The target is a DUF982 domain-containing protein from Alphaproteobacteria.

Target sequence: MIEIYWGSPLTLVISEDGDTKKFTTIEQAYYWLNKKWPVTDKARDRAIELIDAAMNCLAPVSAARLAFVSAARTAGFIPDYDLVEVSPGV

Starting antibody Fv, numbered sequentially along each chain: VH: QVQLVQSGAEVKKPGASVKVSCKASGYDFEDYILHWVRQAPGQGLEWMGYIFPLVGKAKYAQNFQDRVTMTRDTSISTAYMELSRLRSDDTAVYYCARSDFDDDTYAFDYWGQGTTVTVSS VL: DIVMSQSPSSLSASVGDRVTITCKSSQSLYNSNVEKNLLAWYQQKPGKSPKLLIYWASTRESGVPDRFSGSGSGTDFTLTISSLQPEDFATYYCQQSLGPITFGQGTKLEIK

Predicted structure:
Amino acid sequence: MIEIYWGSPLTLVISEDGDTKKFTTIEQAYYWLNKKWPVTDKARDRAIELIDAAMNCLAPVSAARLAFVSAARTAGFIPDYDLVEVSPGV
Amino acid sequence: QVQLVQSGAEVKKPGASVKVSCKASGYDFEDYILHWVRQAPGQGLEWMGYIFPLVGKAKYAQNFQDRVTMTRDTSISTAYMELSRLRSDDTAVYYCARSDFDDDTYAFDYWGQGTTVTVSS
Amino acid sequence: DIVMSQSPSSLSASVGDRVTITCKSSQSLYNSNVEKNLLAWYQQKPGKSPKLLIYWASTRESGVPDRFSGSGSGTDFTLTISSLQPEDFATYYCQQSLGPITFGQGTKLEIK
């Protein structure tokens, strides 16, 4: 096992064109928060802190995942599971 | 042009230590994982471990856990592998190699030129 | 650790031949989170560093000739060279990255 998986993969919509990124490991999330994040806010800083703690076995991976989702939302990304399917008959 | 340039050949006696360097250029050092792989004369490839430069953490193959240390200096884009308590069967060519972790490729797309370490009495 | 077994250990073939090399793993290399088989193939010429040919079992690395292809899934994988060239004389290794990295023992390809 090379990296830490954090449950099922998390897919984010990352652009207005609908491009997506699938996060399979906590290390990918850490990398994006540090190197590819569009904002610098408290949610980002909190997610970095909890992911770092989780990588050192000092915090639950589930807490790190929740913090990452919160940071993604404040950065303008959309978790794929938040999308609502539209029925044709509405 | 991605390049991994390793330090020169080493001759060591049993019981000594060796430290091999791997200097990266042509890419952002923190965007990739660096692995160390060795090859004894006439033998196959043996993975020794990796370092994750963004974090500074290393993970080691079980057979090397008590003898190897992998470090990096991000200011000069250089990774190091130190192997202690050398014995004659540590004679090998030692390679550094990088892998992409962001897209889950985990294959080694660029390798250093190799560093020959000879351990003899 | 995941054991990787290659066959054959060595092989002689003529220019233009179709060559197959197999790699078997002691457990499935399929990762459901990544949705890929975490298997790579390398070519190593004498005195040189290995060169990546294939990753994710079947994806050809950029710059690798079309005659190299990878196939297989789970525990059974194949590297195929569709029309052998003189420059393909080398040793070939498979590698898994599902767990702590391990390589096959190598297949030496000699050209007649």
């Amino acid at each position: 096992m090379i990296e830490i998986y954090w449950g099922s993969p998390l897919t984010l919509v990352i652009s207005e064109d609908g491009d997506t990124k699938k996060f399979t490991t906590i290390e990918q999330a850490y990398y994006w928060l540090n190197k590819k994040w569009p904002v610098t806010d408290k949610a980002r800083d909190r997610a970095i802190e909890l992911i770092d703690a989780a990588m050192n076995c000092l915090a639950p991976v589930s807490a790190a995942r929740l913090a990452f989702v919160s940071a993604a939302r404040t950065a303008g990304f959309i978790p794929d599971y938040d999308l609502v399917e539209v029925s044709p008959g509405v | 042009q991605v390049q991994l340039v390793q330090s020169g050949a080493e001759v060591k006696k049993p019981g000594a230590s060796v430290k091999v360097s791997c200097k990266a250029s042509g890419y952002d050092f923190e965007d990739y994982i660096l692995h160390w792989v060795r090859q004894a004369p006439g033998q196959g490839l043996e993975w020794m471990g990796y370092i994750f430069p963004l974090v500074g953490k290393a993970k080691y193959a079980q057979n090397f856990q008590d003898r190897v240390t992998m470090t990096r200096d991000t200011s000069i884009s250089t990774a190091y592998m130190e192997l202690s308590r050398l014995r004659s069967d540590d004679t090998a060519v030692y390679y550094c190699a990088r892998s992409d972790f962001d897209d889950d490729t985990y294959a080694f797309d660029y390798w250093g030129q190799g560093t020959t370490v000879t351990v003899s009495s | 650790d995941i054991v990787m077994s290659q066959s054959p250990s060595s092989l002689s073939a003529s220019v233009g031949d179709r060559v197959t090399i197999t790699c078997k793993s002691s457990q499935s290399l399929y990762n459901s989170n990544v949705e890929k088989n975490l298997l790579a193939w390398y070519q190593q010429k004498p005195g040189k560093s290995p060169k990546l040919l294939i990753y994710w079992a079947s994806t050809r690395e950029s710059g690798v000739p079309d005659r190299f292809s990878g196939s297989g899934s789970g525990t059974d994988f194949t590297l195929t060279i569709s029309s052998l060239q003189p420059e393909d004389f080398a040793t070939y290794y498979c590698q898994q990255s599902l767990g702590p990295i391990t390589f096959g023992q190598g297949t030496k390809l000699e050209i007649k």

All structures and binding changes described here are computational predictions, not experimental observations.

## Candidate 1

In the model, heavy-chain Y106F with light-chain N33G made the binder less sticky toward the target than the starting design, which remained the reference. Light-chain N33 had rested against target Y5, P9 and T24 and made a backbone hydrogen bond to K22, whereas glycine only grazed that patch. Heavy-chain 106, stripped of its hydroxyl, moved from target E3 to M1. Either change could have contributed.

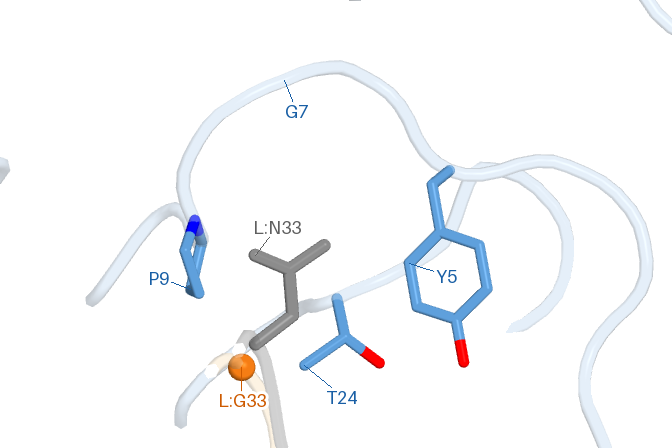
Light-chain N33G, with the old side chain in gray, the new one in orange, and target Y5, G7, P9 and T24 in blue. Only one of the repeated predictions is pictured each time, with dashes for its possible hydrogen bonds; the text counts only contacts that most of the models share.

## Candidate 2

Predicted binding after heavy-chain I33N and V55S was better than that of the reference, so both were carried forward. Position 33 hardly reached target E3 with either side chain. Serine at 55 kept target Y30 but let go of M55, while heavy-chain F52 picked up both, perhaps because its smaller neighbour made room. Heavy-chain Y50 also switched its hydrogen bond from the target I2 backbone to E27.

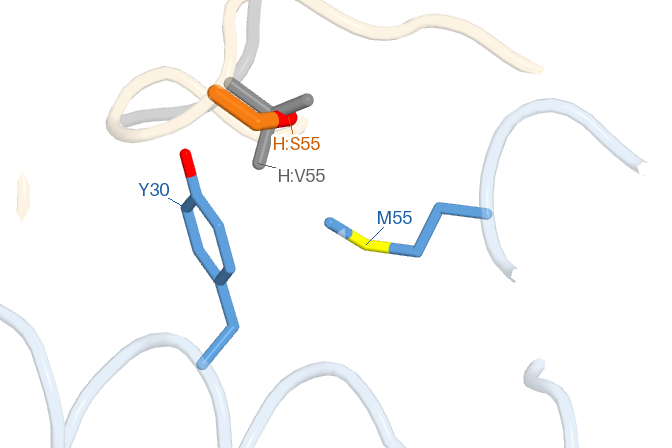
Heavy-chain V55S beside target Y30 and M55.

## Candidate 3

With heavy-chain K57R and D102F plus light-chain S97A and L98A, the modelled hold on the target was far looser than the reference's. Heavy-chain D102 had formed salt bridges with target K21 and K36 and a hydrogen bond with W32. Phenylalanine packed broadly there but could replace none of those bonds, a likely cost. Heavy-chain 57 also lost its salt bridge to target D52, and light-chain 97 its backbone bond to target M1.

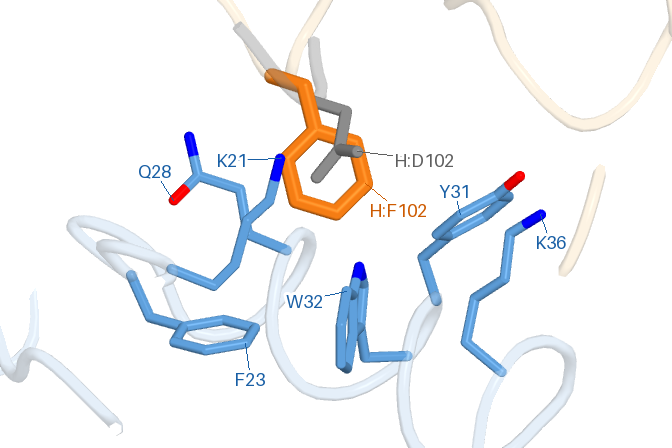
Heavy-chain D102F among target K21, F23, Q28, Y31, W32 and K36.

## Candidate 4

For the binder carrying heavy-chain H35I and D102Y with light-chain L98M, predicted association was disfavored relative to the reference. The tyrosine lay against target E27 and Y31 but offered the target lysines no charge. Heavy-chain D103 took over the salt bridge to K21, which may have softened the loss. The other two mutations reduced contact with target M1 and I2.

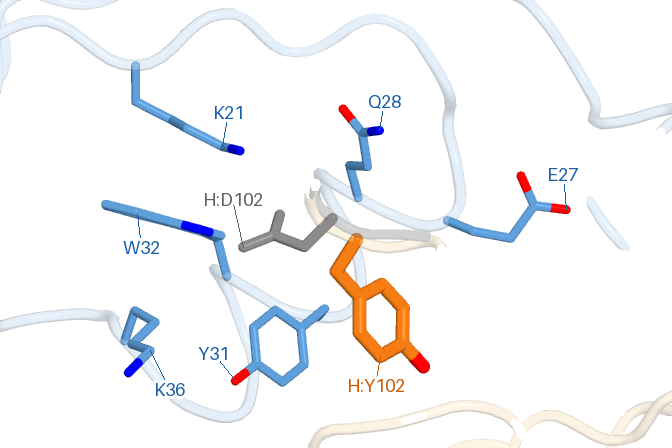
Heavy-chain D102Y with target K21, E27, Y31, W32 and K36.

## Candidate 5

Heavy-chain N33D, L54I and D102R with light-chain P100L were predicted to make the binder far less sticky. No reliable bound arrangement emerged, so there were no new contacts to compare. Arginine at 102 would plausibly repel target K21 and K36, but the mutations also altered heavy-chain L54, on the target helix, and light-chain P100, against target I2.

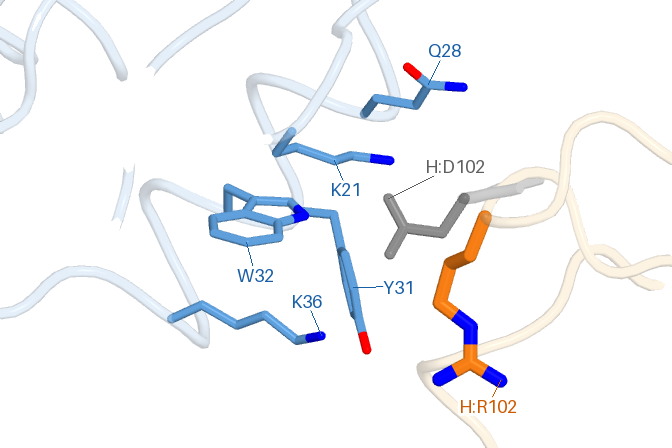
Heavy-chain D102R laid onto the reference pose, near target K21, W32 and K36.

## Candidate 6

Computed binding after heavy-chain Y50V and Y106V was far worse than that of the reference. Valine at 50 still met target I2 but could not hydrogen-bond to E27, and valine at 106 gave up the packing on target M1. Heavy-chain F52 also came away from target Y30 and M55. Two short side chains probably could not fill the space the rings had occupied.

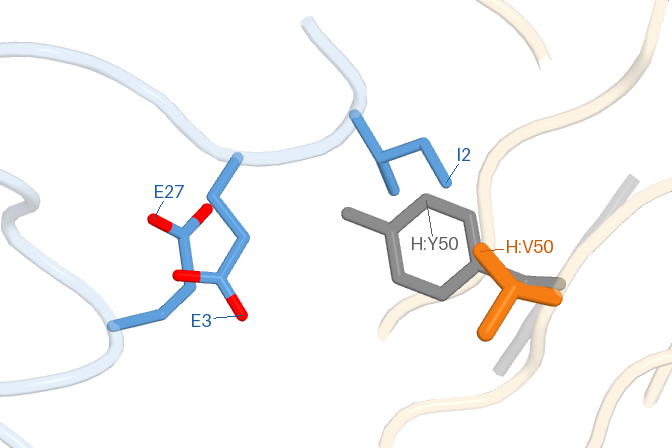
Heavy-chain Y50V near target I2, E3 and E27.

## Candidate 7

Judged against the reference, the variant with heavy-chain S55V and light-chain N33G had a looser predicted hold. The restored valine touched target Y30 as serine had, while the glycine lost its contact with target P9. The heavy-chain bonds from Y50 to target E27 and from K57 to target D52 also disappeared. N33G had now featured in two setbacks, though never alone.

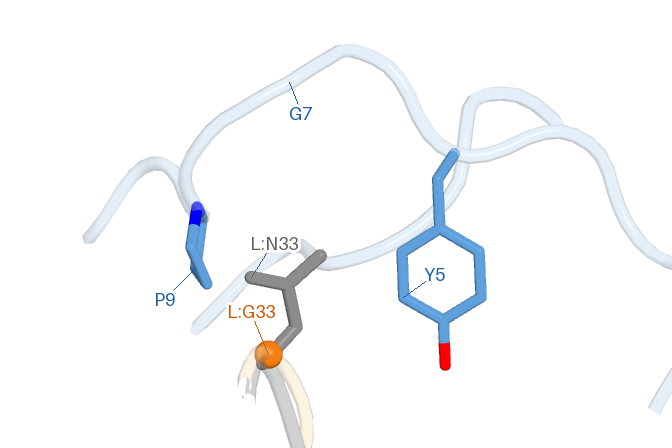
Light-chain N33G next to target Y5, G7 and P9.

## Candidate 8

For heavy-chain L54G, S55D and F101Y, modelled association was strongly disfavored, and the binder could not be placed with confidence. In the reference, heavy-chain L54 lay across target Y30, Y31, N34 and K35. Glycine would remove that hydrophobic cover, a reasonable suspect, although the new charge at 55 and the hydroxyl at 101 could not be cleared.

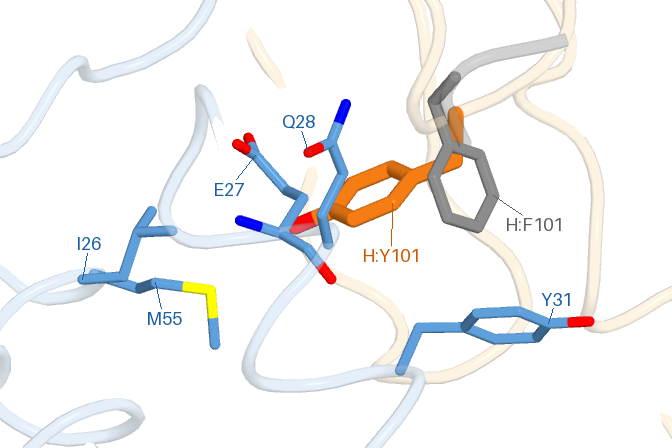
Heavy-chain F101Y laid onto the reference pose, near target E27, Q28 and Y31.

## Candidate 9

Heavy-chain E30W with light-chain N33K left the binder less sticky in the prediction. Tryptophan replaced a salt bridge to target K35 with simple packing, and heavy-chain D31 lost its bridge to the same lysine. The light-chain lysine kept the old contacts and added target Y5, so the lost charge pairing seemed the likelier cause.

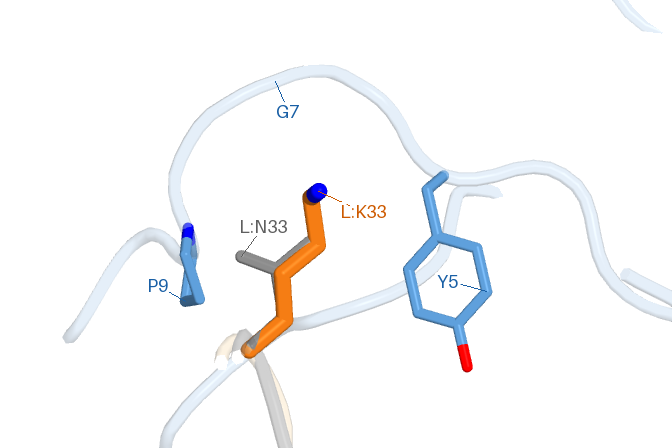
Light-chain N33K beside target Y5, G7 and P9.

## Candidate 10

After heavy-chain N33F, K57R and F101I with light-chain L98A, predicted binding was better, and this candidate became the reference. Heavy-chain F33 packed against target E27, where asparagine had scarcely reached the target at all. The arginine lay on target M55 and hydrogen-bonded to its backbone, and the isoleucine preserved the contacts with target Q28 and Y31. Light-chain 98 lost its backbone bond to target M1. The added ring was a plausible source of the gain, but no mutation was tested separately.

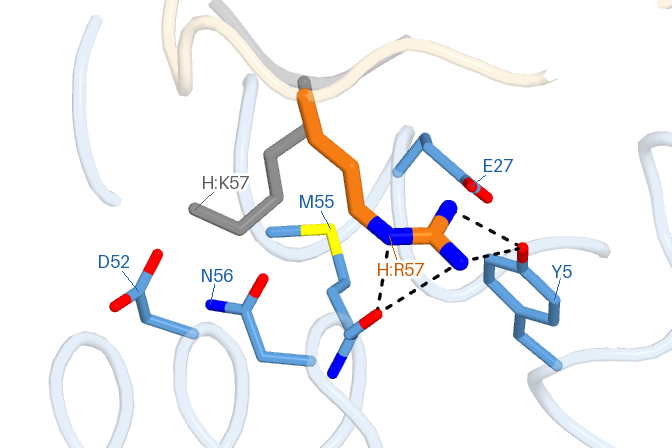
Heavy-chain K57R with target E27, D52, M55 and N56.

## Candidate 11

The heavy-chain D102M and D104L variant had a looser computed hold than the new reference. Methionine packed on target Q28, Y31 and W32 but forfeited the salt bridges to K21 and K36. Leucine exchanged hydrogen bonds to target T24 and Q28 for nonpolar contact. Packing apparently did not make up for removing both carboxylates together.

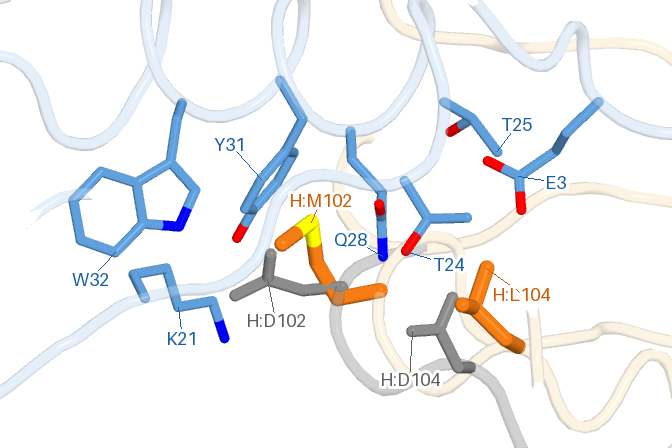
Heavy-chain D102M and D104L facing target K21, T24, Q28, Y31 and W32.

## Candidate 12

For the binder carrying heavy-chain H35W and R57M, association was predicted to be disfavored. Tryptophan gained packing on target I2. Methionine stayed against target M55 but had no side-chain donor for the hydrogen bond to its backbone. That missing bond, or the difficulty of fitting a bulky indole at 35, may have outweighed the new contact.

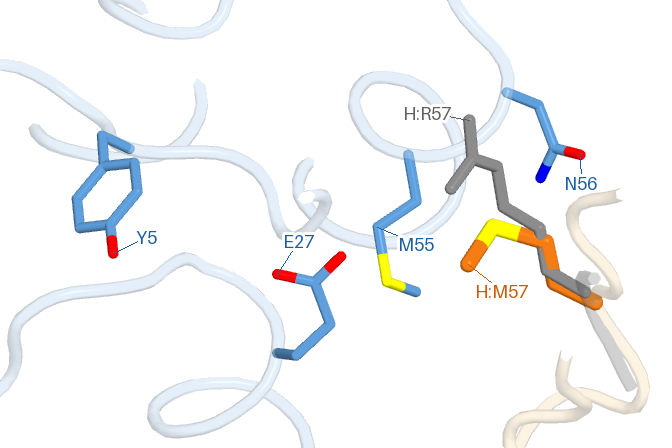
Heavy-chain R57M near target E27, M55 and N56.

## Candidate 13

Heavy-chain H35G, D104P and Y106N rendered the modelled binder less sticky. Proline lost the aspartate's hydrogen bonds to target T24 and Q28 and provided little packing in return. Asparagine at 106 only brushed the target, and glycine at 35 made no lasting contact. Proline may also have constrained the CDR-H3 backbone unfavorably.

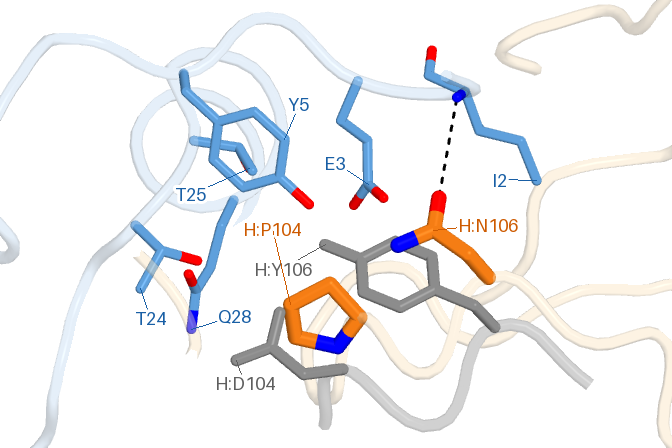
Heavy-chain Y106N and D104P with target E3, Y5, T24 and Q28.

## Candidate 14

Predicted binding after heavy-chain F29L, S99R and D104L was better than that of the reference, and all three were kept. Serine at 99 had made no stable contact, whereas the long, positive arginine formed a salt bridge with target E3. Leucine at 104 packed on target T24 and Q28, and heavy-chain D102 took up hydrogen bonding to Q28. Position 29 stayed off the interface.

D104L had also been part of candidate 11. Here it came with the new arginine and an intact D102, which may explain the opposite result.

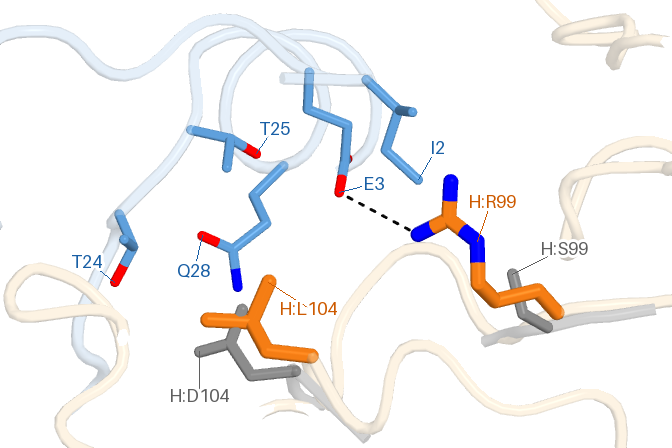
Heavy-chain D104L and S99R near target E3, T24 and Q28.

## Candidate 15

Judged against this reference, the heavy-chain D31G and R99N variant's predicted hold was far looser. Asparagine lost the salt bridge to target E3, and glycine lost both the bridge to target K35 and the hydrogen bond to Y31. Heavy-chain I101 and D102 also stopped packing on that tyrosine. Removing charged anchors at two separate sites probably accounted for the size of the drop.

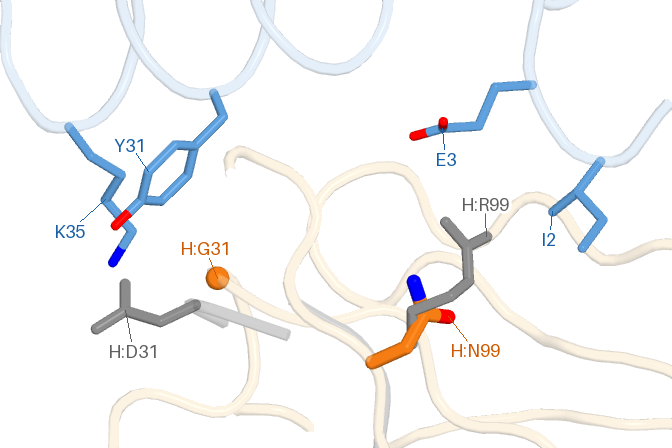
Heavy-chain D31G and R99N with target I2, E3, Y31 and K35.

## Candidate 16

With heavy-chain F52K and L54F, computed association was strongly disfavored. Lysine gained a salt bridge to target E27 but abandoned Y30 and M55. Phenylalanine at 54 kept only target N34 from the leucine's broad footprint, and heavy-chain R57 came off target M55. One new ion pair seemed a poor exchange for a close hydrophobic fit.

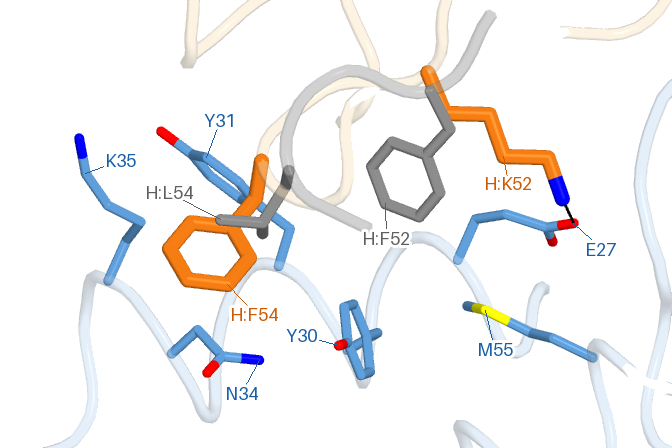
Heavy-chain L54F and F52K beside target E27, Y30, Y31, N34, K35 and M55.

## Candidate 17

Heavy-chain F33P, Y50R and Y106N made the binder far less sticky in the model, which found no dependable pose. In the reference, these three rings had together covered target I2, E3 and E27, and the tyrosines had hydrogen-bonded to target E3, Y5 and the I2 backbone. Replacing them all presumably dismantled the site that held the target's N-terminus.

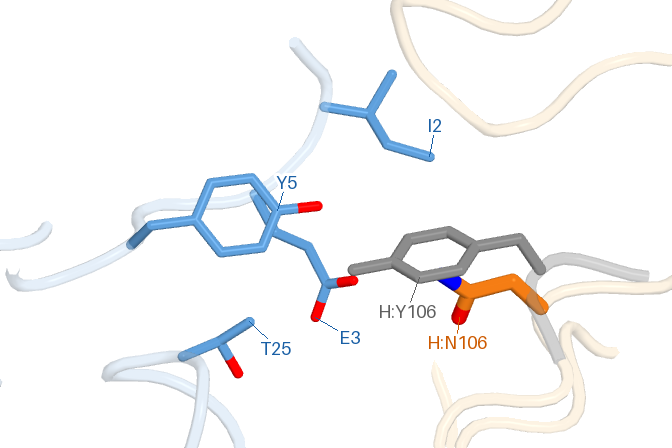
Heavy-chain Y106N laid onto the reference pose, near target I2, E3, Y5 and T25.

## Candidate 18

Predicted binding after heavy-chain I101F and L104D, both returns to starting residues, was worse than that of the reference. Phenylalanine kept target Y31 and regained a backbone hydrogen bond to Q28, and aspartate again bonded to target T24 and Q28. Elsewhere, heavy-chain F52 lost target M55, and heavy-chain D102 its backbone bond to Q28. These mixed changes did not clearly explain the result.

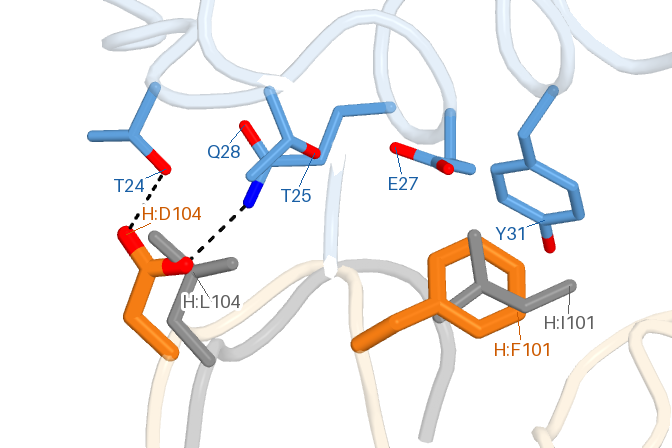
Heavy-chain I101F and L104D with target T24, E27, Q28 and Y31.

## The resulting design

Candidate 14 was the best overall, with far better predicted binding than the start and a confidently modelled interface. It carried heavy-chain F29L, I33F, V55S, K57R, S99R, F101I and D104L, plus light-chain L98A.

Final sequence: VH: QVQLVQSGAEVKKPGASVKVSCKASGYDLEDYFLHWVRQAPGQGLEWMGYIFPLSGRAKYAQNFQDRVTMTRDTSISTAYMELSRLRSDDTAVYYCARRDIDDLTYAFDYWGQGTTVTVSS VL: DIVMSQSPSSLSASVGDRVTITCKSSQSLYNSNVEKNLLAWYQQKPGKSPKLLIYWASTRESGVPDRFSGSGSGTDFTLTISSLQPEDFATYYCQQSAGPITFGQGTKLEIK

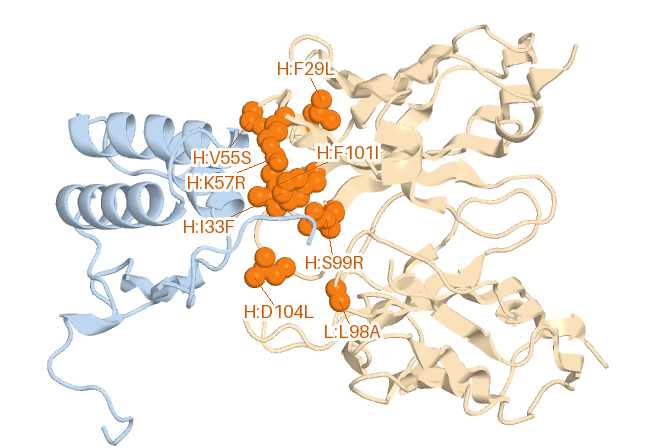
The whole final complex, with the target in pale blue, the binder in pale orange and side chains that differ from the start as orange spheres.

## What the predictions favored

The predictions favored matching the target's charges: acidic heavy-chain residues at 28, 30 and 31 around target K35, heavy-chain D102 near target K21 and W32, and heavy-chain R99 opposite target E3. Every candidate that replaced D102 fared worse, although each also carried other mutations.

On the target's helical surface around E27, Y30, Y31 and M55, they favored hydrophobic heavy-chain F33, F52, L54 and I101, with a small serine at 55 and an arginine at 57 that could bond to the target backbone. Heavy-chain L104 suited target T24 and Q28 when D102 and R99 were present. The target's N-terminal segment was best held by heavy-chain Y50 and Y106, which offered both rings and hydrogen bonds, with light-chain N31 and N33 at target Y5.

Since mutations always came in groups, the warnings are inferences too. The predictions argued against removing the acids that faced target lysines, shrinking the two tyrosines, disturbing the heavy-chain F52 and L54 pair, or putting glycine or proline in place of a side chain that made contact.